A binder for this site on a nucleotidyltransferase from unclassified Desulfobacteraceae faces a problem of mixed chemistry. Exposed leucines, a methionine and aromatic rings lie among charged side chains and glycines, so it must cover greasy surface without burying polar groups that have no partner.

The target sequence, which may be one domain of the protein: MKRFLQKNREKILQLAYKHGASDVRVFDNPNPDHQNQIGFLVNLDQGRTLLDQGGLLMDLQELLNCEVYVFTEKGLKDDYRKRILKQAVVL

The starting antibody Fv: VH: QVQLQESGPGLVKPSETLSLTCTVSGGSISGGNYNWGWIRQPPGKGLEWIGSIHPRGTTIYNPSLKSRVTISVDTSKNQFSLKMNSMTAADTAVYYCAREDEYYDDDDGNEYTGYFAYWGQGTLVTVSS VL: QSALTQPPSVSGAPGQRVAISCTGSSANIGFGMNVHWYQQLPRTAPKLLIYGDNKRPSGVPDRFSGSQSGTSASLVITGLQPEDEADYFCQSLDVRTNTQVFGTGTKVTVL

Folding the sequences together gives this model.
């Protein structure tokens, strides 16, 4: 799963750019009840909304053919923020 | 003070395409960085979100409807529209347009969520031969 | 897709307190997503009642209050009035699909 993230890196970054997202980081298993998931942590440009966050999620699911989560650092709960920031790696 | 009004046909034949328009007044559709949504309610039943659009064109659809739904915006007319293909009797419902405002809470973990601040009065669409 | 679960109906006499539960999952309310509430009077459009779990828009009486804990949220109506007889819906965001999800709806009856 994660190995093909590098294969798709340029496409992932293009999708992020399309939605005004930058500083793309990845983490795995954001929901412990589900397997085979990829989490993305991004910054959204000023003026972007939940629609861009959801649009990026849907585009990444289509590209990667797996369950995807997309969060901003500001949109994470404090306990999730701490854990995700610890494991998230720059794409 | 923002007001929304749905318009379009009240009767659609099975397999045909529904076209609805929401006209926004008392404010600009592109002012204030709001999203704009369509929600439907079958008679006597609950609410189902169809999708939302931002004036710059970004859209998100309910995955169960995505294959047959298109939402579009015309900022020069202060309108946004719903097109839904392949209508069936199960699509009979009151269709609402609404302004979607964003909320996040810096105090409780910064979750972004959308809520529907203003609604149109709704228009009944019946799918029948 | 998945609806938030609400009781189909609740009732109370004028002046009493009623509470409406809204139960989701770890993918929405339990993930910390805020809950919003709508009042739908008979044959009318829904109207925003509570946003951000517990905030009232201008014009909504303070007898309406909201709270959220765990995977559930609650709308409380105190001092129940005859005009409060309506359907009430909760709504939140499902983070797995980034979709807006509504509750199944609760009819409040004033006895």
């Amino acid at each position: 799963m994660k190995r093909f993230l590098q294969k798709n890196r340029e496409k992932i970054l293009q999708l992020a750019y399309k939605h005004g997202a930058s500083d793309v980081r990845v983490f795995d298993n954001p929901n412990p009840d589900h397997q085979n998931q990829i989490g993305f942590l991004v910054n959204l440009d000023q003026g972007r909304t939940l629609l861009d966050q959801g649009g990026l999620l849907m585009d990444l699911q289509e590209l990667l053919n797996c369950e995807v989560y997309v969060f901003t650092e500001k949109g994470l709960k404090d306990d999730y923020r701490k854990r995700i920031l610890k494991q998230a790696v720059v794409l | 003070q923002v007001q929304l009004q749905e318009s379009g046909p009240g009767l659609v034949k099975p397999s045909e395409t529904l076209s609805l328009t929401c006209t926004v007044s008392g404010g600009s559709i592109s002012g204030g960085n709001y999203n704009w949504g369509w929600i439907r309610q079958p008679p006597g039943k609950g609410l189902e979100w169809i999708g939302s659009i931002h004036p710059r064109g970004t859209t998100i659809y309910n995955p169960s409807l995505k294959s047959r739904v298109t939402i579009s915006v015309d900022t020069s007319k202060n309108q946004f529209s719903l097109k839904m293909n392949s209508m069936t009797a199960a699509d009979t419902a009151v269709y609402y347009c609404a302004r979607e405002d964003e909320y996040y809470d810096d105090d409780d973990g910064n979750e972004y969520t959308g809520y529907f601040a203003y609604w149109g009065q709704g228009t009944l669409v019946t799918v029948s031969s | 897709q998945s609806a938030l679960t609400q009781p189909p109906s609740v009732s109370g006499a004028p002046g009493q307190r009623v509470a409406i539960s809204c139960t989701g999952s770890s993918a929405n309310i339990g993930f910390g997503m805020n809950v919003h509430w709508y009042q739908q009077l008979p044959r009318t459009a829904p109207k925003l009642l509570i946003y951000g779990d517990n905030k009232r828009p201008s014009g909504v009486p303070d007898r309406f209050s909201g709270s959220q804990s765990g995977t559930s949220a609650s709308l409380v109506i105190t001092g129940l009035q005859p005009e409060d007889e309506a359907d009430y819906f909760c709504q939140s965001l499902d983070v797995r699909t980034n979709t807006q999800v509504f509750g199944t709806g609760t009819k409040v009856t004033v006895l």

Every structure and outcome here comes from computer prediction, not from measurement. H: and L: mark the binder's heavy and light chains, and unprefixed residues belong to the target. Numbering runs sequentially along each chain, without an antibody numbering scheme.

## Design 1: three loops

What does H:I53L+H:G109L+L:N98R do to the starting design? H:Ile53 grazes Leu51, H:Gly109 lies loosely against Lys74, Gly75, Leu76 and Arg81, and L:Asn98 hydrogen-bonds to the Leu50 backbone and rests on Gly54.

The modelled interface deteriorates sharply, and no reliable pose emerges. A long, charged arginine may fit poorly against the target helix, but the three substitutions cannot be judged separately.

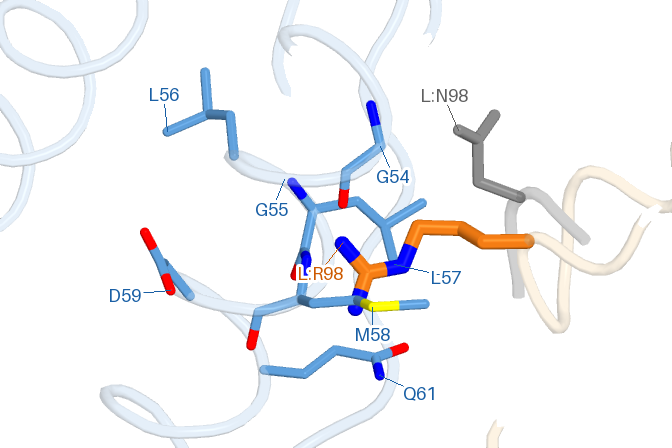
L:N98R laid onto the earlier pose near Gly54, Leu57 and Met58, with the old side chain gray, the new one orange and target residues blue. The close-ups each come from a single predicted structure, whose polar contacts are dashed; the text goes by what most predictions agree on, which may be fewer bonds.

## Design 2: serine in CDR-L3

How does L:T97S fare, given that L:Thr97 only brushes Leu57 and Met58?

It ranks worse than the start. Serine keeps a faint contact with Met58, and neighbouring L:Asn98 loses its hydrogen bond to Leu50. Threonine's methyl group may help hold the loop in shape.

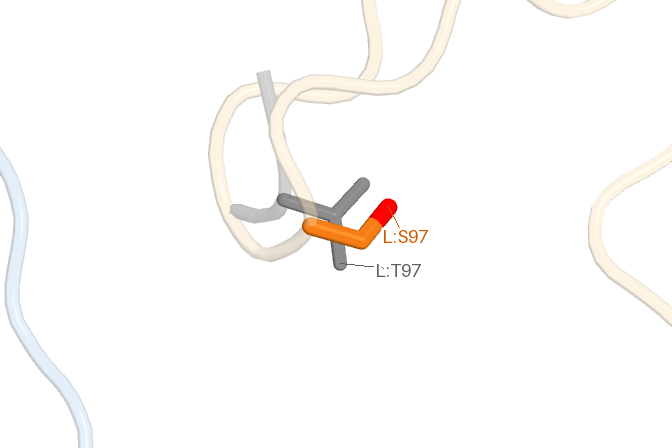
L:T97S, with no target residue near enough to be drawn.

## Design 3: an isomer in CDR-H2

H:Ile60 lies against Leu51, Gly54 and Met58. What happens when H:I60L moves its branch point?

The predicted effect is positive, and this becomes the best design so far. Leucine touches the same three residues, so the contacts alone do not explain the gain. Its shape may suit the shallow hydrophobic surface around the glycine.

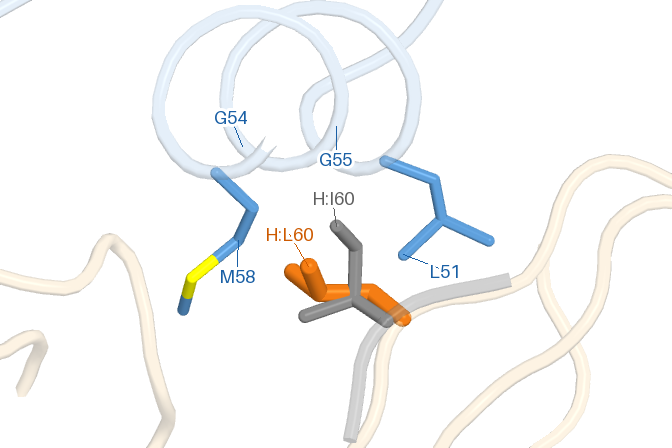
H:I60L beside Leu51, Gly54, Gly55 and Met58.

## Design 4: around Thr49 and Leu51

What comes of H:N35H+H:T58R+H:E102H? H:Asn35 hydrogen-bonds to Thr49 and touches Leu51, H:Thr58 sits on Leu51 and Asp52, and H:Glu102 contacts Thr49 and hydrogen-bonds to the Leu50 backbone.

The design is far inferior by the score, with no dependable pose. Arginine could in principle pair with Asp52, but adding bulk while replacing two hydrogen-bonding residues probably disrupts a close fit. No single substitution can be blamed.

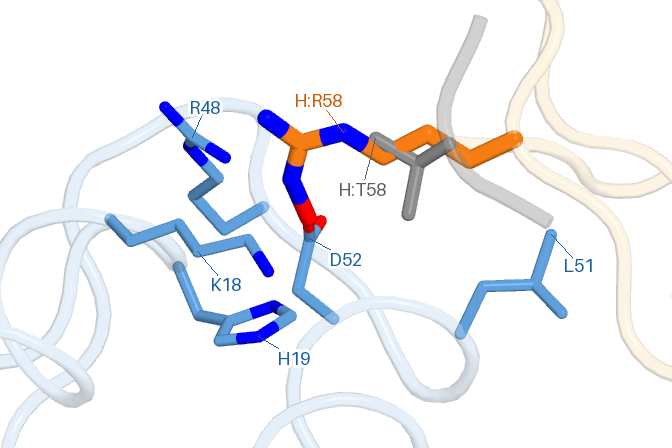
H:T58R near Arg48, Leu51 and Asp52.

## Design 5: an acid in CDR-H3

H:Gly109 skims Leu76, Lys77, Asp78 and Arg81. What is the effect of H:G109D?

The ranking is essentially unchanged, and the substitution is not kept. Despite the basic residues nearby, the aspartate finds no lasting partner. H:Asn110 gains contact with Lys74, while L:Arg96 loses its salt bridge to Glu67.

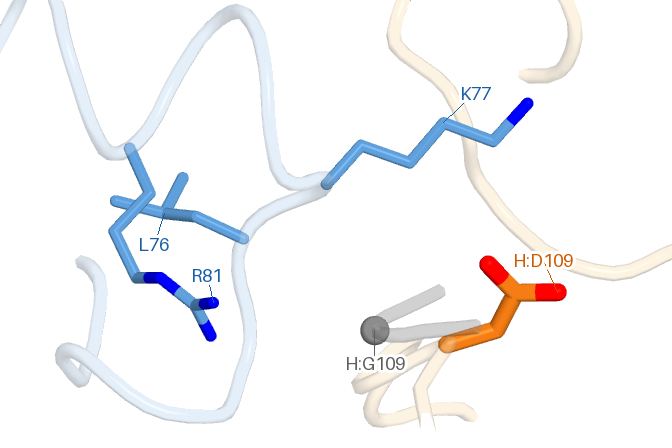
H:G109D near Leu76, Lys77 and Arg81.

## Design 6: leucine in CDR-H2

What follows from H:H54L, where H:His54 makes only glancing contact with Gly47, Thr49 and Leu51?

The predicted effect is strongly negative, and the model cannot place the binder with confidence. Such light contacts do not account for this. The flat, polar ring may support the loop or fit a narrow space.

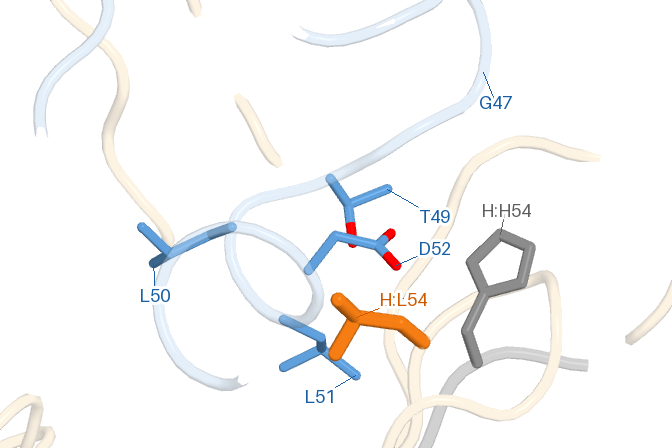
H:H54L laid onto the earlier pose, near Gly47, Thr49 and Leu51.

## Design 7: isoleucine in CDR-L3

L:Thr97 lightly touches two hydrophobic residues, Leu57 and Met58. How does L:T97I compare?

The modelled interface deteriorates. Isoleucine makes no consistent target contact, although L:Arg96 now leans on Glu67. Serine retains threonine's hydroxyl and isoleucine its branching, yet both rank worse, suggesting that the loop needs the two features together.

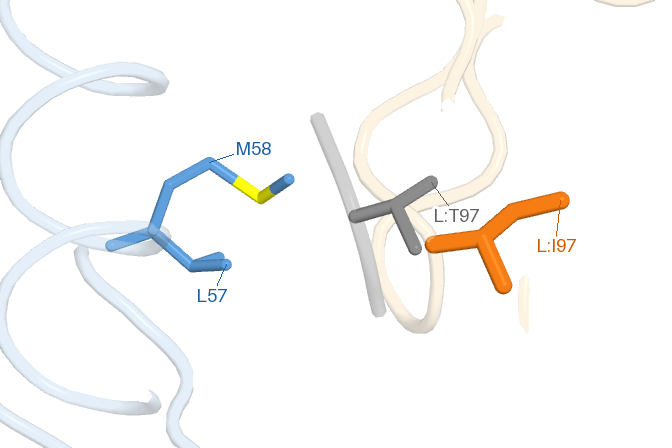
L:T97I near Leu57 and Met58.

## Design 8: near Leu50 and Gly54

What does H:T113D+L:N98F bring? H:Thr113 grazes Leu50, and in the best design so far L:Asn98 rests on Gly54 and Leu57.

The pair is superior by the score, and both substitutions are carried forward. H:Asp113 still only grazes Leu50, whereas L:Phe98 spreads over Leu50, Gln53, Gly54 and Leu57. L:Arg96 also gains contact with Glu67. Glycine leaves room on a helix face for a flat ring, making phenylalanine the likelier contributor, though neither substitution is tested alone.

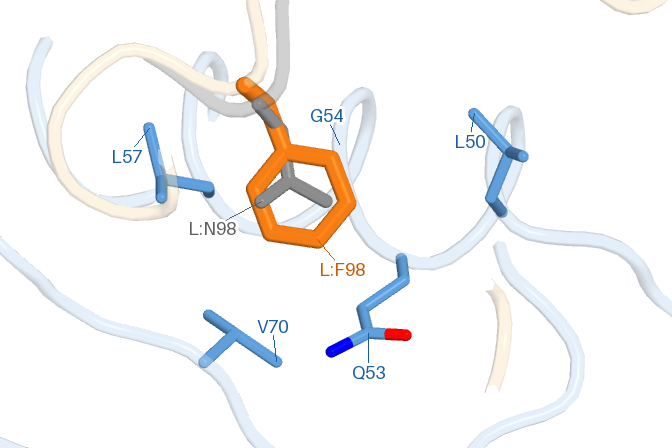
L:N98F among Leu50, Gln53, Gly54, Leu57 and Val70.

## Design 9: facing the basic stretch

How does the binder respond to H:G109D+H:N110H+L:N34D? At this stage H:Gly109 and L:Asn34 have no stable target contact, and H:Asn110 just reaches Lys74.

The modelled interface improves, and all three join the best design so far. H:Asp109 forms salt bridges with Lys74 and Arg81, and its backbone hydrogen-bonds to Arg81. H:His110 hydrogen-bonds to the backbones of Lys74 and Leu76 and lies on Gly75 and Lys77, which L:Asp34 brushes. H:Glu111 and L:Gly30 gain hydrogen bonds to Lys74 and Tyr80 respectively. H:Asp113 settles on Leu50 as H:Glu102 lets go of it, and H:Pro63 leaves Met58.

Acids plausibly complement this basic patch. Since H:G109D alone made no difference earlier, its salt bridges seem to depend on the surrounding substitutions.

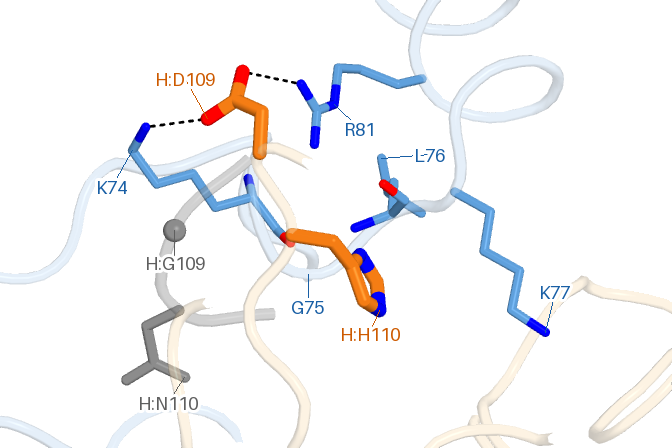
H:N110H and H:G109D near Lys74, Leu76, Lys77 and Arg81, with the old binder laid onto the new pose.

## Design 10: beside the leucine pair

H:His54 skims Gly47, Thr49 and Leu51, while H:Glu100 skims Leu50 and Leu51. What does H:H54E+H:E100W change?

It ranks much worse. H:Glu54 meets Leu51 and H:Trp100 meets Leu50, but H:Asn35, H:Arg56 and H:Tyr104 lose packing against Thr49, Arg48 and Lys74 respectively. The bulky indole may pry the surfaces apart, and losing the histidine, costly in design 6, may also matter.

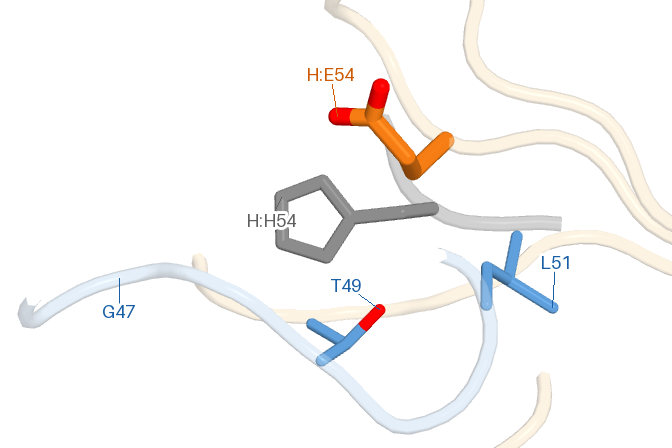
H:H54E near Gly47, Thr49 and Leu51.

## Design 11: two light-chain loops

What is the result of L:G32I+L:F98Q? The backbone of L:Gly32 hydrogen-bonds to Lys77, and L:Phe98 covers Leu50, Gln53, Gly54 and Leu57.

By the score, this design is greatly inferior. L:Ile32 touches Lys77 and Tyr80 without the hydrogen bond, and L:Gln98 reaches only Gly54 and Leu57. The L:Gly30 bond to Tyr80 and the H:Asp113 contact with Leu50 also disappear. Reduced hydrophobic cover and a distorted CDR-L1 could each contribute.

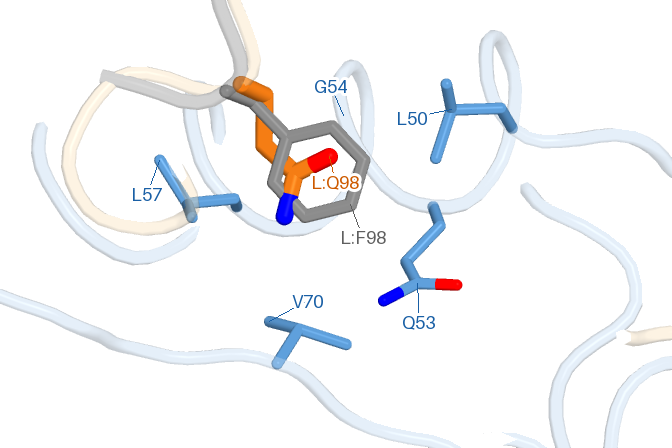
L:F98Q beside Leu50, Gln53, Gly54 and Leu57.

## Design 12: two long side chains

H:Glu111 lies against Lys74, sharing a backbone-to-backbone hydrogen bond, and L:Arg96 rests on Tyr69. Where does H:E111L+L:R96K rank?

It comes out about level and is not adopted. H:Leu111 preserves both interactions, as a main-chain bond needs no particular side chain. L:Lys96 stays on Tyr69 and adds a salt bridge to Glu67, which may be too exposed to water to count for much.

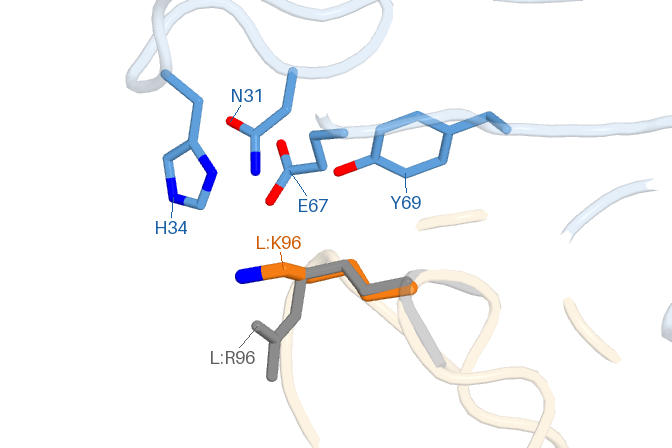
L:R96K near Asn31, His34, Glu67 and Tyr69.

## Design 13: arginine in CDR-H2

What happens when H:S52R replaces the small H:Ser52, which sits against Leu51?

The modelled interface deteriorates severely. Arginine still touches Leu51, but H:Leu60 no longer does, and H:Asn35 and H:Arg56 lose packing against Thr49 and Arg48. A large, charged side chain probably crowds the pocket around Leu51.

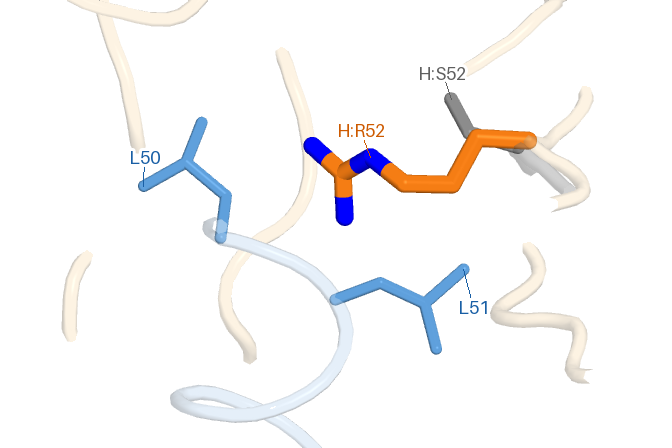
H:S52R next to Leu50 and Leu51.

## Design 14: a shorter acid

How does H:E111D affect H:Glu111's packing and backbone bond with Lys74?

The predicted effect is neutral, so glutamate stays. Aspartate retains both interactions. Together with the leucine in design 12, this suggests that the main chain does most of the work here.

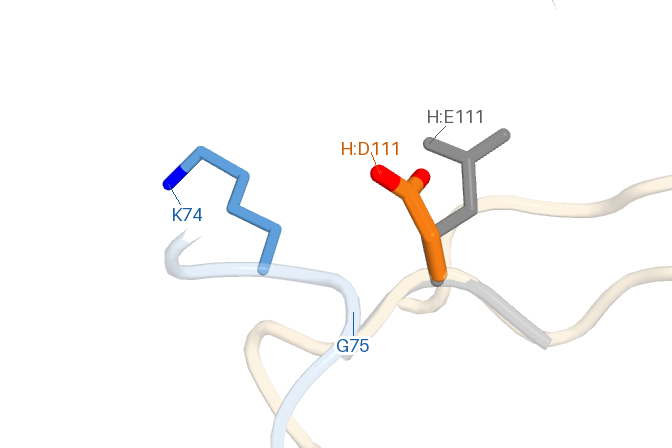
H:E111D beside Lys74 and Gly75.

## Design 15: redistributing bulk

What does H:L60A+L:V95A+L:F98W yield? H:Leu60 covers Leu51, Gly54 and Met58, L:Val95 touches Tyr69 and Phe71, and L:Phe98 spans Leu50, Gln53, Gly54 and Leu57.

The design ranks about the same and is set aside. H:Ala60 only grazes Leu51, while L:Ala95 keeps both aromatic neighbours. L:Trp98 retains phenylalanine's contacts and hydrogen-bonds to the Leu50 backbone. L:Leu93 and L:Arg96 gain contacts with Leu50 and Glu67. Gains may offset losses, or the larger side chains at H:60 and L:95 may be dispensable in this setting.

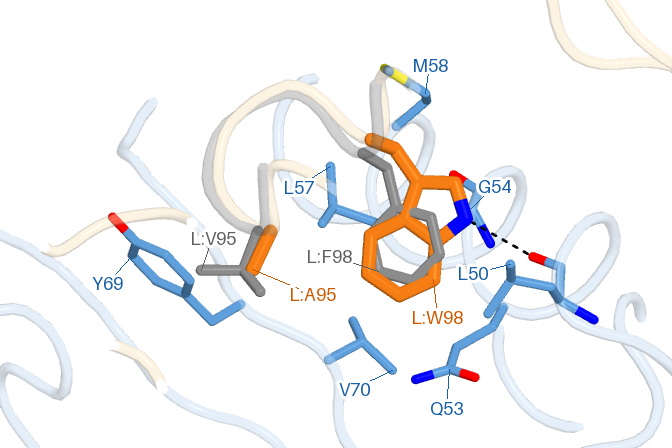
L:F98W and L:V95A near Leu50, Gly54, Leu57 and Tyr69.

## Design 16: tryptophan in CDR-L3

What does L:F98W do alone, in place of the ring covering Leu50, Gln53, Gly54 and Leu57?

The modelled interface holds steady, and phenylalanine stays. Tryptophan again covers those residues and bonds to the Leu50 backbone, while H:Arg56 loses its packing on Arg48. Either ring appears adequate, and the extra bond brings no evident gain.

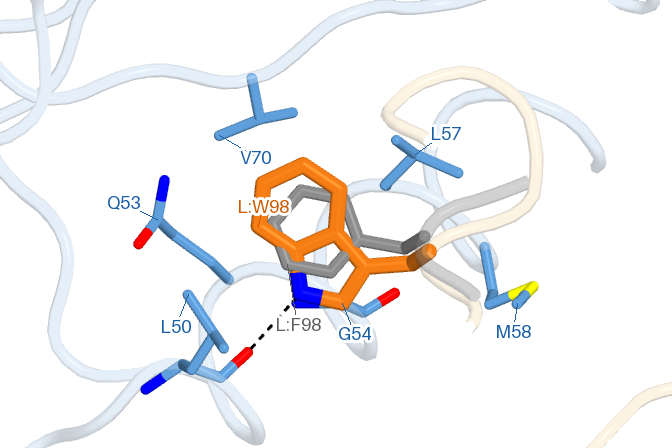
L:F98W among Leu50, Gln53, Gly54, Leu57 and Met58.

## What the target asks of a binder

The best overall is design 9, carrying H:I60L+H:G109D+H:N110H+H:T113D+L:N34D+L:N98F. It ranks far better than the start, with a confidently predicted interface.

Its sequence: VH: QVQLQESGPGLVKPSETLSLTCTVSGGSISGGNYNWGWIRQPPGKGLEWIGSIHPRGTTLYNPSLKSRVTISVDTSKNQFSLKMNSMTAADTAVYYCAREDEYYDDDDDHEYDGYFAYWGQGTLVTVSS VL: QSALTQPPSVSGAPGQRVAISCTGSSANIGFGMDVHWYQQLPRTAPKLLIYGDNKRPSGVPDRFSGSQSGTSASLVITGLQPEDEADYFCQSLDVRTFTQVFGTGTKVTVL

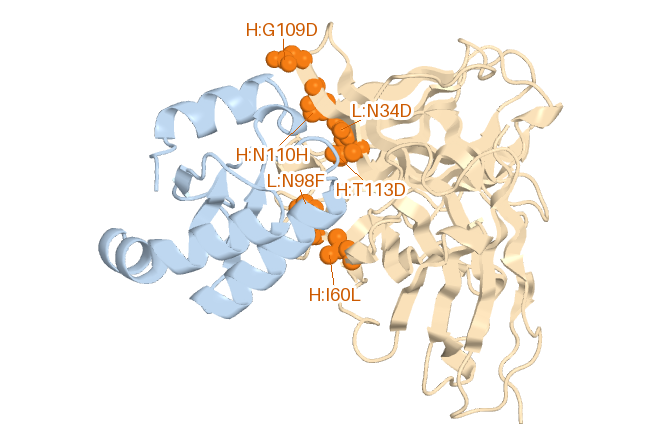
The final complex, with the target pale blue, the binder pale orange and side chains that differ from the start as orange spheres.

On the helix from Leu50 to Met58, the predictions favor an aromatic ring at L:98 and leucine over isoleucine at H:60, although alanine is tolerated there in one combination. Around Thr49 and Leu51, they favor keeping the compact, polar H:Asn35, H:Ser52 and H:Thr58, with H:Arg56 paired to Asp52.

Along the basic stretch from Lys74 to Arg81, they favor the combination of H:Asp109, H:His110 and L:Asp34, supported by backbone hydrogen bonds from H:111, L:Gly30 and L:Gly32. The side chain at H:111 can vary. L:Phe31, L:Met33, L:Val95 and L:Arg96 cover Phe71 and Tyr69.

The predictions argue against crowding Leu51 with large or charged groups, and against replacing H:His54 or L:Thr97 simply because they make little contact. An additional salt bridge or hydrogen bond does not by itself ensure a better modelled interface.